The target is a peptidylprolyl isomerase from *Emiliania huxleyi*.

Target sequence: MGKKQPEADPPVRVETTTEGDGKTYPSHGDALTVHYTGRLAKSDEVFDNSRERAPFSFTLGAGTVIRGWELGVASMSLGQRATLSISAEAAYGRKGCDQRGNASGTGFIPPNAALIFDVELLDI

Starting minibinder sequence: MAKIEVLEERTFEYNGYKYYEALLKITFDDGSYEYLELTIKLDLKTGEILGIYIPLVMLKDKKEQ

Modelled complex:
């Protein structure tokens, strides 16, 4: 490795809080099941929380979830719990997201918000 | 008027409640579309709707072009 340079922040940074099995990783097309809590990076305000209802499932690579999830959850092994720090560009960007009244939190992500998710990969 | 397509759906029980989940594609009159997940929490015995949720993880504002 040559000399080290500061790099721009990635679209997602994954910090393990509970180790997974280190063996079973998601593949493109897998149906993944997670629990998550989402917070605004700036205020720490919870905008959504699956643990107050039921685990959430999605198909990896289908393009139905935000990019930060596609990249971040794909790096996790079965049973891993991690903090995903997601840039606004890899989340909802300038538009934000407004689902107030239909969320297990504030239901509101303002424009240009970086997000922090606590994600637990429950099933592959 | 908007067209709604159910792409996937399931029901299951979790922590003493029944849940209905659906992945929806909503197509608007101008041809734009978005995906959303609808999650409905139900009373196991009565079937009463106890909550309706839209997870804030779904990618929005896709367009067919």
């Amino acid at each position: 490795m040559g000399k080290k340079q500061p790099e721009a922040d990635p679209p997602v940074r994954v910090e393990t809080t509970t180790e997974g099995d280190g063996k079973t990783y998601p593949s493109h097309g897998d149906a993944l099941t997670v629990h998550y809590t989402g917070r605004l990076a700036k205020s720490d305000e919870v905008f959504d929380n699956s643990r107050e209802r039921a685990p959430f499932s999605f198909t990896l690579g289908a393009g139905t979830v935000i990019r930060g999830w596609e990249l971040g959850v794909a790096s996790m092994s079965l049973g891993q719990r991690a903090t995903l720090s997601i840039s606004a560009e890899a989340a909802y960007g300038r538009k934000g997201c407004d689902q107030r009244g239909n969320a297990s939190g504030t239901g509101f992500i303002p424009p240009n918000a970086a997000l922090i998710f606590d994600v637990e990969l429950l099933d592959i | 008027m908007a067209k709604i397509e159910v792409l996937e759906e399931r029901t299951f029980e979790y922590n003493g409640y029944k849940y209905y989940e659906a992945l929806l594609k909503i197509t608007f009159d101008d041809g734009s579309y978005e995906y959303l997940e609808l999650t409905i929490k139900l009373d196991l015995k009565t079937g009463e709707i106890l909550g309706i949720y839209i997870p804030l993880v779904m990618l929005k504002d896709k367009k067919e072009q």

None of these binders was made or assayed, and all structures and effects on binding are predictions.

## Variant 1

The binder mutations Val57→Pro and Leu59→Ala were together predicted to be advantageous. Like the valine, Pro57 lay against target Tyr36, Phe56 and Trp69 and kept a backbone hydrogen bond with target Ile66, though it gave up contacts with target Phe117 and Tyr92. Ala59 retained its backbone bond to target Thr64 and now packed against that residue as well as Val65. Proline may suit this aromatic pocket by stiffening the loop, but neither mutation was tried alone. This variant became the incumbent, the design to beat.

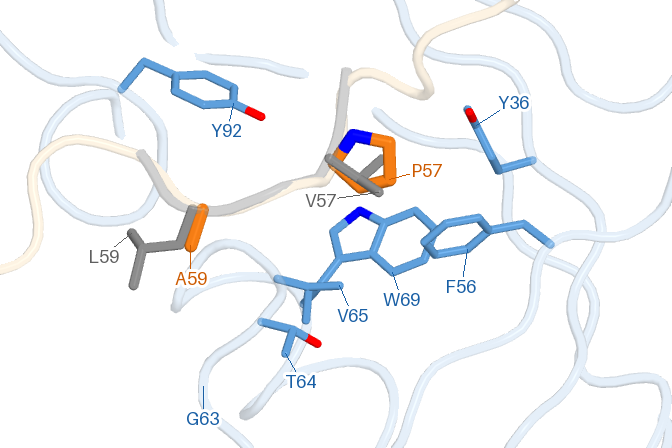
Val57→Pro and Leu59→Ala near target Tyr36, Phe56, Thr64 and Trp69, with old side chains gray, new ones orange and target residues blue. Throughout, dashed lines are the polar contacts of just the one model drawn; the text follows the consensus of the predictions, so the two can differ.

## Variant 2

Tyr14→Ile was predicted to be severely damaging, and no reliable complex emerged. The tyrosine had hydrogen-bonded to target His35 and rested on Arg53, Ala54 and Pro55. Isoleucine, shorter and without a hydroxyl, probably could not fill both roles.

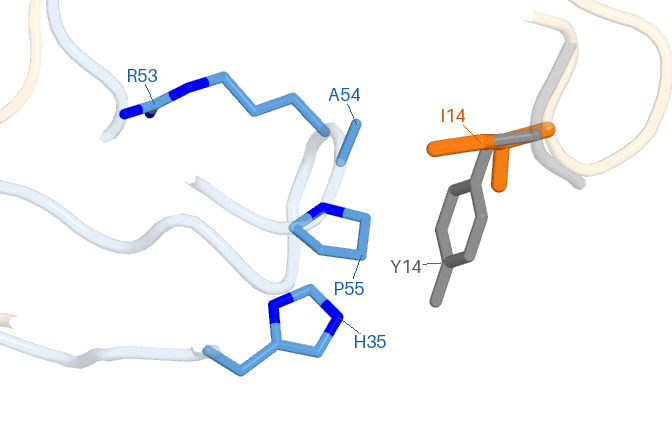
Tyr14→Ile, overlaid on the earlier pose, beside target His35, Arg53, Ala54 and Pro55.

## Variant 3

With Arg10→Glu and Phe12→Trp, predicted affinity was far lower and the binder's placement uncertain. Arg10 had hydrogen-bonded to target Ser57, and Phe12 had covered target Ala54. The reversed charge, the larger ring or both may have been responsible.

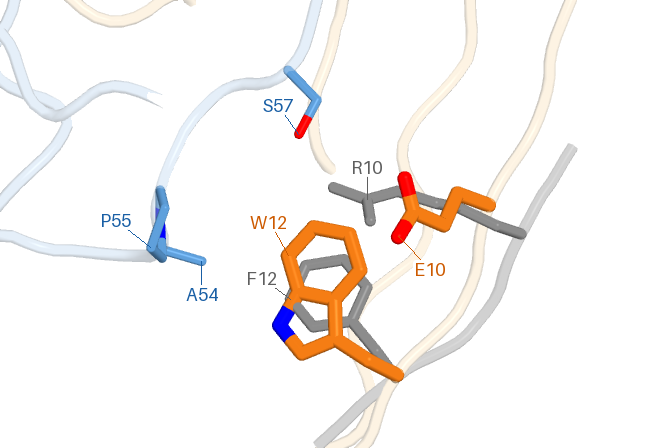
Arg10→Glu and Phe12→Trp, overlaid on the earlier pose, near target Ala54, Pro55 and Ser57.

## Variant 4

A variant carrying Tyr19→Trp and Ala59→Tyr was predicted to bind more weakly. Trp19 still lay on target Arg53 and Ala54 but lost the hydrogen bond to the Arg53 backbone. Tyr59 kept its backbone bond with target Thr64 but no longer packed against it, perhaps because the ring fitted less closely than a methyl group.

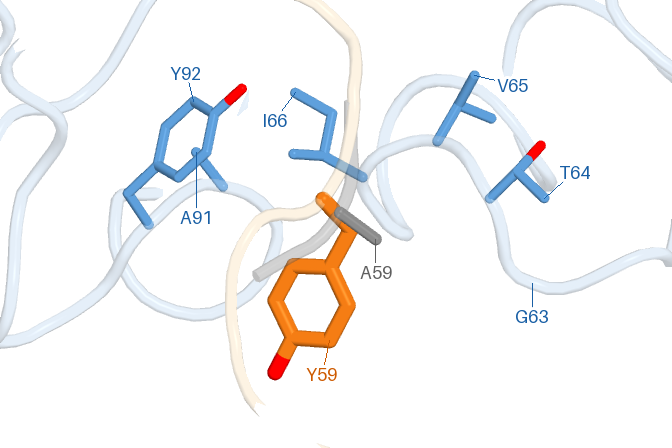
Ala59→Tyr near target Gly63, Thr64, Val65 and Ile66.

## Variant 5

Glu37→Gly combined with Tyr53→Arg was predicted to be damaging. Glycine gave up the contact with target Phe56. The new arginine formed a salt bridge with target Asp48 but sat close to the target's own Arg53, against which the tyrosine had packed. Repulsion may have offset the salt bridge, and binder Ile54 also lost its hold on target Asn102.

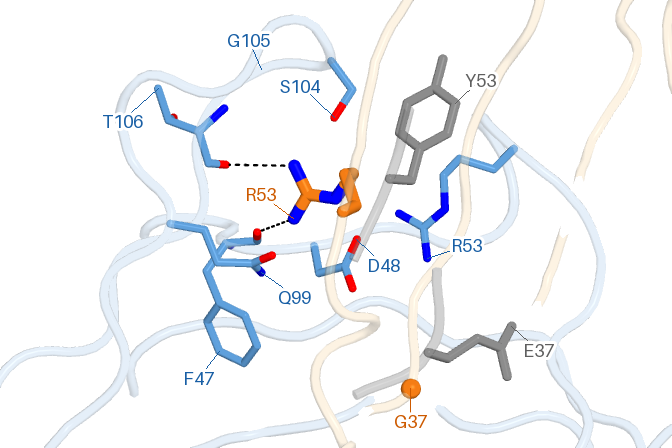
Glu37→Gly and Tyr53→Arg, with target Phe47, Asp48, Arg53 and Ser104.

## Variant 6

Ile54→Leu raised the predicted affinity. Isoleucine had packed against target Gln99 and Asn102, with a backbone bond to the latter. Leucine packed against Gln99 alone, but its backbone hydrogen-bonded to both, and binder Lys60 gained a bond to Gln99, although binder Ile52 lost one to Asn102. Moving the side-chain branch away from the backbone may have let the loop settle better. This variant became the incumbent.

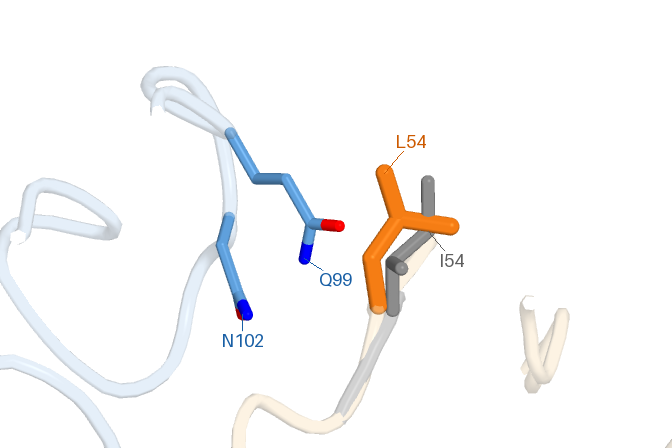
Ile54→Leu beside target Gln99 and Asn102.

## Variant 7

Arg10→Lys was predicted to be tolerated, with no clear gain. Lysine kept the positive charge but only grazed target Ser57, suggesting that the arginine's hydrogen bond there contributed little. The incumbent was retained.

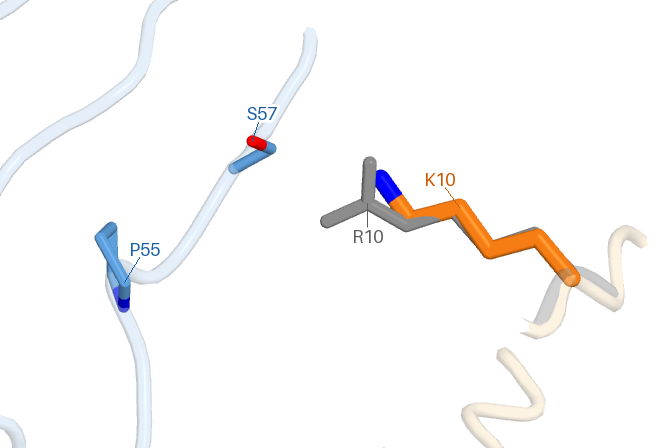
Arg10→Lys near target Pro55 and Ser57.

## Variant 8

Predicted affinity fell sharply with Leu36→Glu and Pro55→Ala. Position 36 hardly reached the target in either form. Binder Pro55 had rested on target Phe56, whereas alanine contacted target Arg53 instead, and binder Tyr14 lost its bond to target His35. A looser loop or a disturbed binder strand could explain the decline.

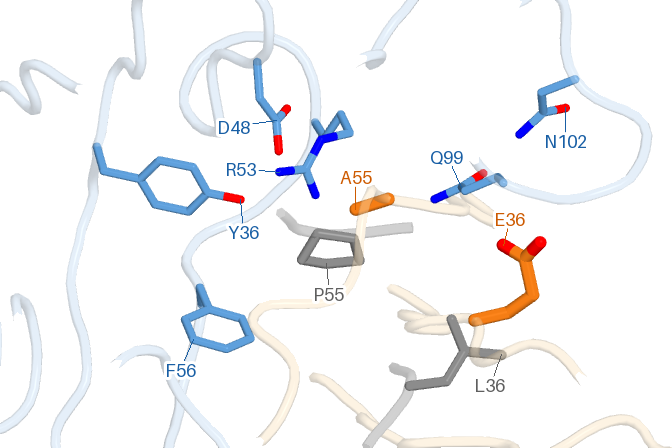
Leu36→Glu and Pro55→Ala, with target Arg53, Phe56, Gln99 and Asn102.

## Variant 9

Tyr35→Thr and Tyr53→Phe together lowered the predicted affinity. Thr35 reached target Thr64 but no longer Gly63, while Phe53 kept target Arg53 and Ala103 but lost Ser104. The salt bridge from binder Asp61 to target Lys95 also disappeared. Both new side chains covered less of the target, though their separate effects were unresolved.

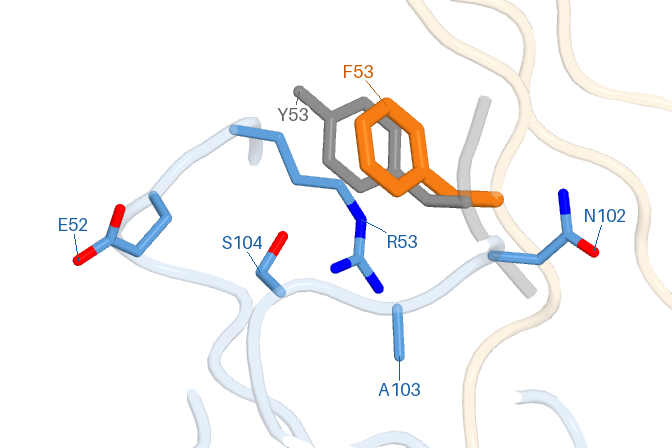
Tyr53→Phe near target Arg53, Ala103 and Ser104.

## Variant 10

The binder with Met1→Gly and Leu56→Gly was predicted to bind more tightly. Position 1 made no lasting target contact before or after, making position 56 the likelier cause. Leu56 had packed widely, including against target Phe47, Cys97 and Ile109. Glycine shed that packing, kept the backbone bond to target Asp48 and exchanged one to Tyr92 for one to Tyr36. Binder Pro57 gained packing against target Ile66 and Phe117, while binder Leu54 lost its bonds to target Gln99 and Asn102. Glycine's conformational freedom may have let the proline seat better. This variant became the incumbent.

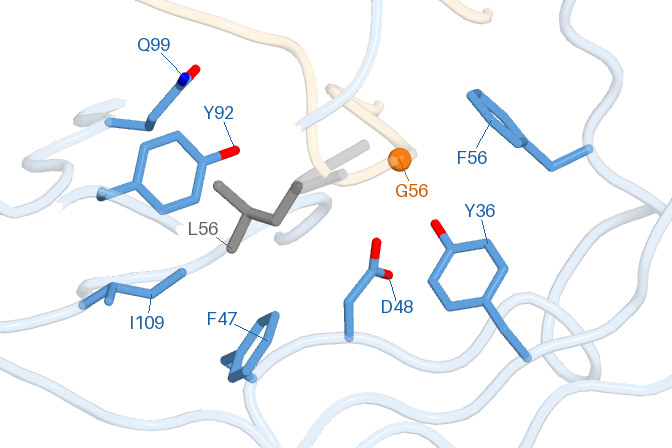
Leu56→Gly amid target Tyr36, Phe47, Asp48, Tyr92 and Ile109.

## Variant 11

Tyr19→Trp alone left the predicted affinity essentially unchanged, and the incumbent stood. Tryptophan again preserved the packing on target Arg53 and Ala54 without the hydrogen bond, so an aromatic face appeared sufficient. This cast suspicion on Ala59→Tyr in variant 4, although the background had since changed.

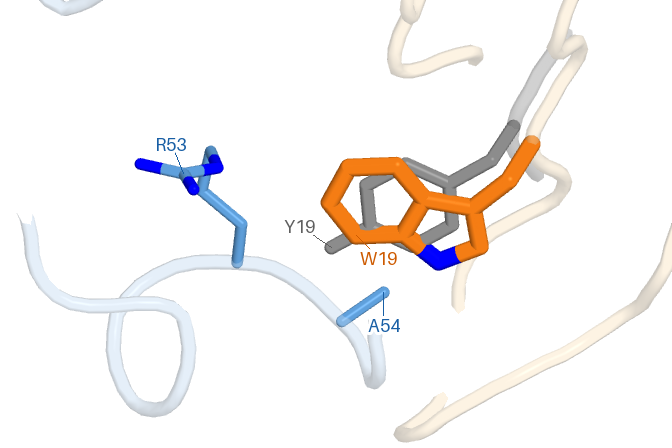
Tyr19→Trp against target Arg53 and Ala54.

## Variant 12

Pairing Tyr19→Trp with Glu37→Ala was predicted to be tolerated. Trp19 behaved as before, and Ala37 only brushed target Phe56, against which the glutamate had packed. That contact therefore seemed dispensable, but with no gain the incumbent remained.

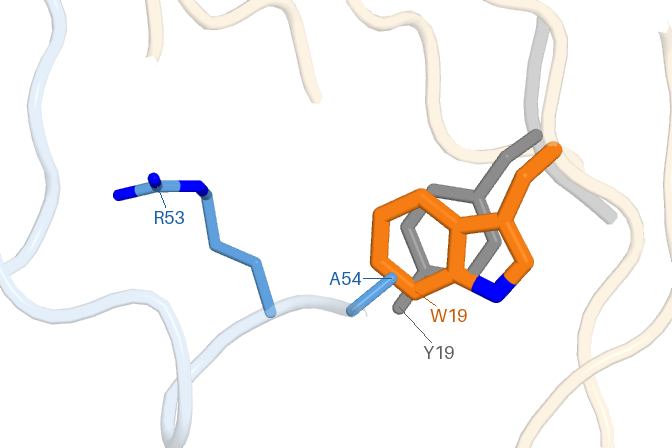
Tyr19→Trp beside target Arg53 and Ala54.

## Variant 13

Glu21→Asp with Lys60→Pro was predicted to be highly damaging, and the model could not place the binder with confidence. Glu21 had scarcely met target Pro55, whereas Lys60 had lain along target Tyr92 and Cys97. Proline would shorten that reach and restrict the backbone, making it the more plausible cause.

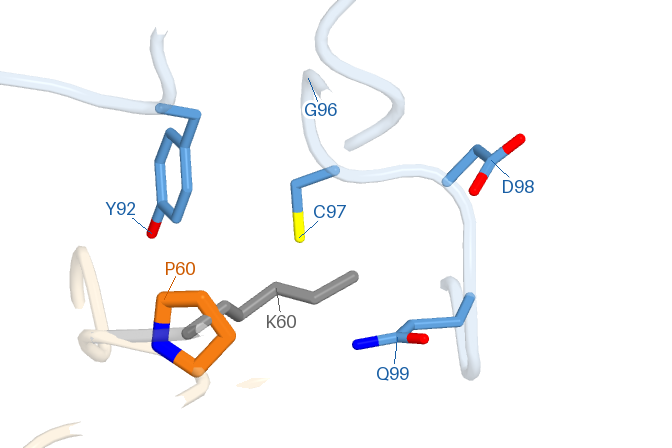
Lys60→Pro near target Tyr92, Gly96 and Cys97.

## Variant 14

For Phe12→Met and Tyr35→Lys, predicted affinity was much lower, with no dependable binding geometry. The original rings had covered target Ala54 and target Gly63 and Thr64, respectively. Flexible chains may cover such small residues poorly, though either mutation could have dominated.

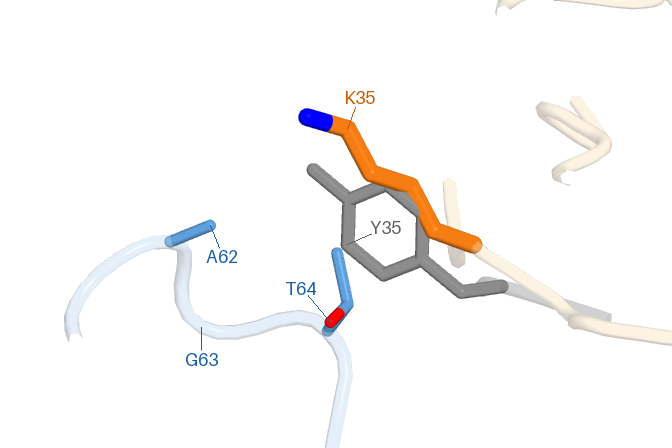
Tyr35→Lys, overlaid on the earlier pose, near target Ala62, Gly63 and Thr64.

## Variant 15

Glu8→Lys and Lys60→Pro gave a binder predicted to bind far more weakly. Lys8 gained a hydrogen bond to target Thr59, which the glutamate had only skimmed. Pro60 kept target Tyr92 but lost Cys97, and binder Met58 and Asp61 lost packing against target Phe56 and Lys95, respectively. A second large decline with Pro60 suggested that it distorted the loop.

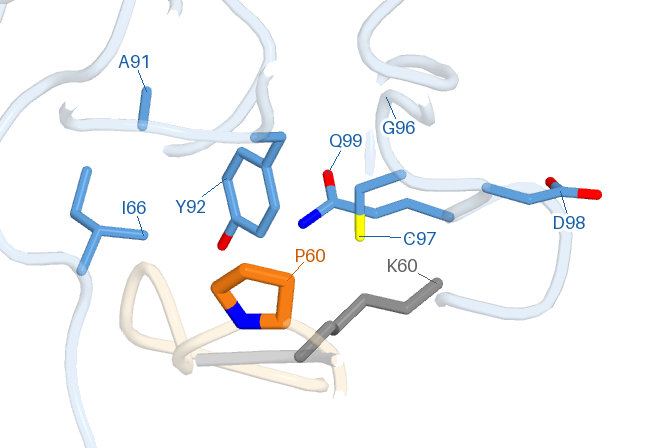
Lys60→Pro with target Ile66, Tyr92 and Cys97.

## Variant 16

On its own, Tyr53→Arg was predicted to be strongly damaging and yielded no trustworthy pose. The tyrosine had packed against target Arg53 and Ala103. As in variant 5, replacing a neutral ring with a positive charge beside the target's arginine was probably unfavorable.

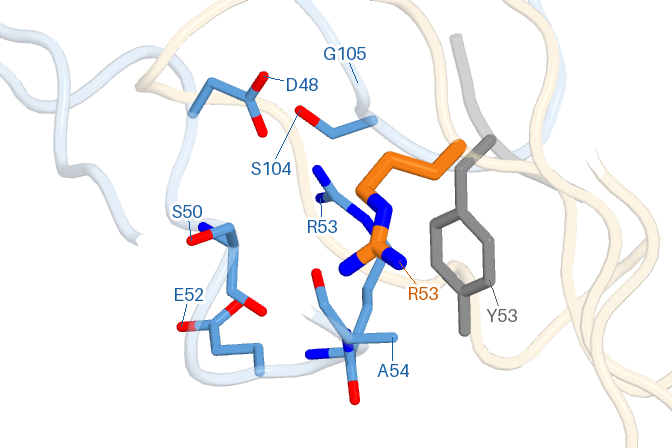
Binder Tyr53→Arg, overlaid on the earlier pose, near target Asp48, Glu52 and Arg53.

## Variant 17

Leu54→Arg together with Met58→Gln greatly reduced the predicted affinity. Arg54 packed against target Gln99, with which the leucine now had only marginal contact. Gln58 kept the backbone bond to target Tyr92 but lost methionine's packing on target Phe56 and Thr64, and binder Gly56 lost its bond to target Asp48. A polar amide may be ill suited to the Phe56 surface, although the arginine could also have contributed.

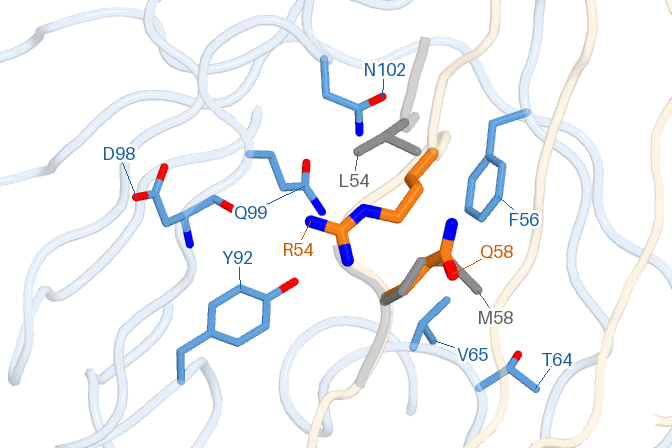
Leu54→Arg and Met58→Gln, with target Phe56, Thr64, Tyr92 and Gln99.

## The resulting design

Variant 10 was the best overall. It carried Met1→Gly, Ile54→Leu, Leu56→Gly, Val57→Pro and Leu59→Ala, and was predicted to bind far more tightly than the starting design, in a confidently modelled complex.

Final sequence: GAKIEVLEERTFEYNGYKYYEALLKITFDDGSYEYLELTIKLDLKTGEILGIYLPGPMAKDKKEQ

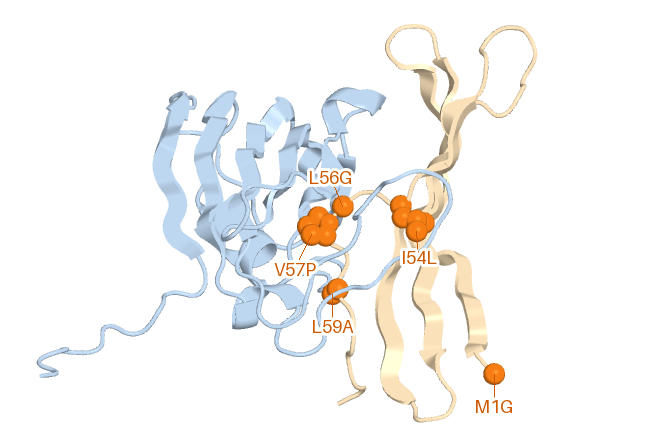
The final complex, with the target pale blue, the binder pale orange and side chains that differ from the start as orange spheres.

The predictions favored a binder loop that fitted the target's aromatic pocket with compact residues and backbone hydrogen bonds. Gly56 bonded to target Tyr36 and Asp48, Pro57 sat against target Ile66, Trp69 and Phe117, and Ala59 paired with target Thr64. Around them, the favored design had Leu54, nonpolar Pro55 and Met58 on target Phe56, a long Lys60 along target Tyr92 and Cys97, and an acidic Asp61 facing target Lys95.

On the binder's strands, the predictions favored aromatic rings: Tyr14 at target His35, Tyr53 and either Tyr19 or Trp19 against target Arg53, and probably Phe12 and Tyr35. Lysine at position 10 and alanine at 37 were tolerated. The clearest choices to avoid were isoleucine at 14 and arginine at 53. Proline at 60, tyrosine at 59, glutamine at 58 and alanine at 55 were also disfavored, though only in combination with other mutations.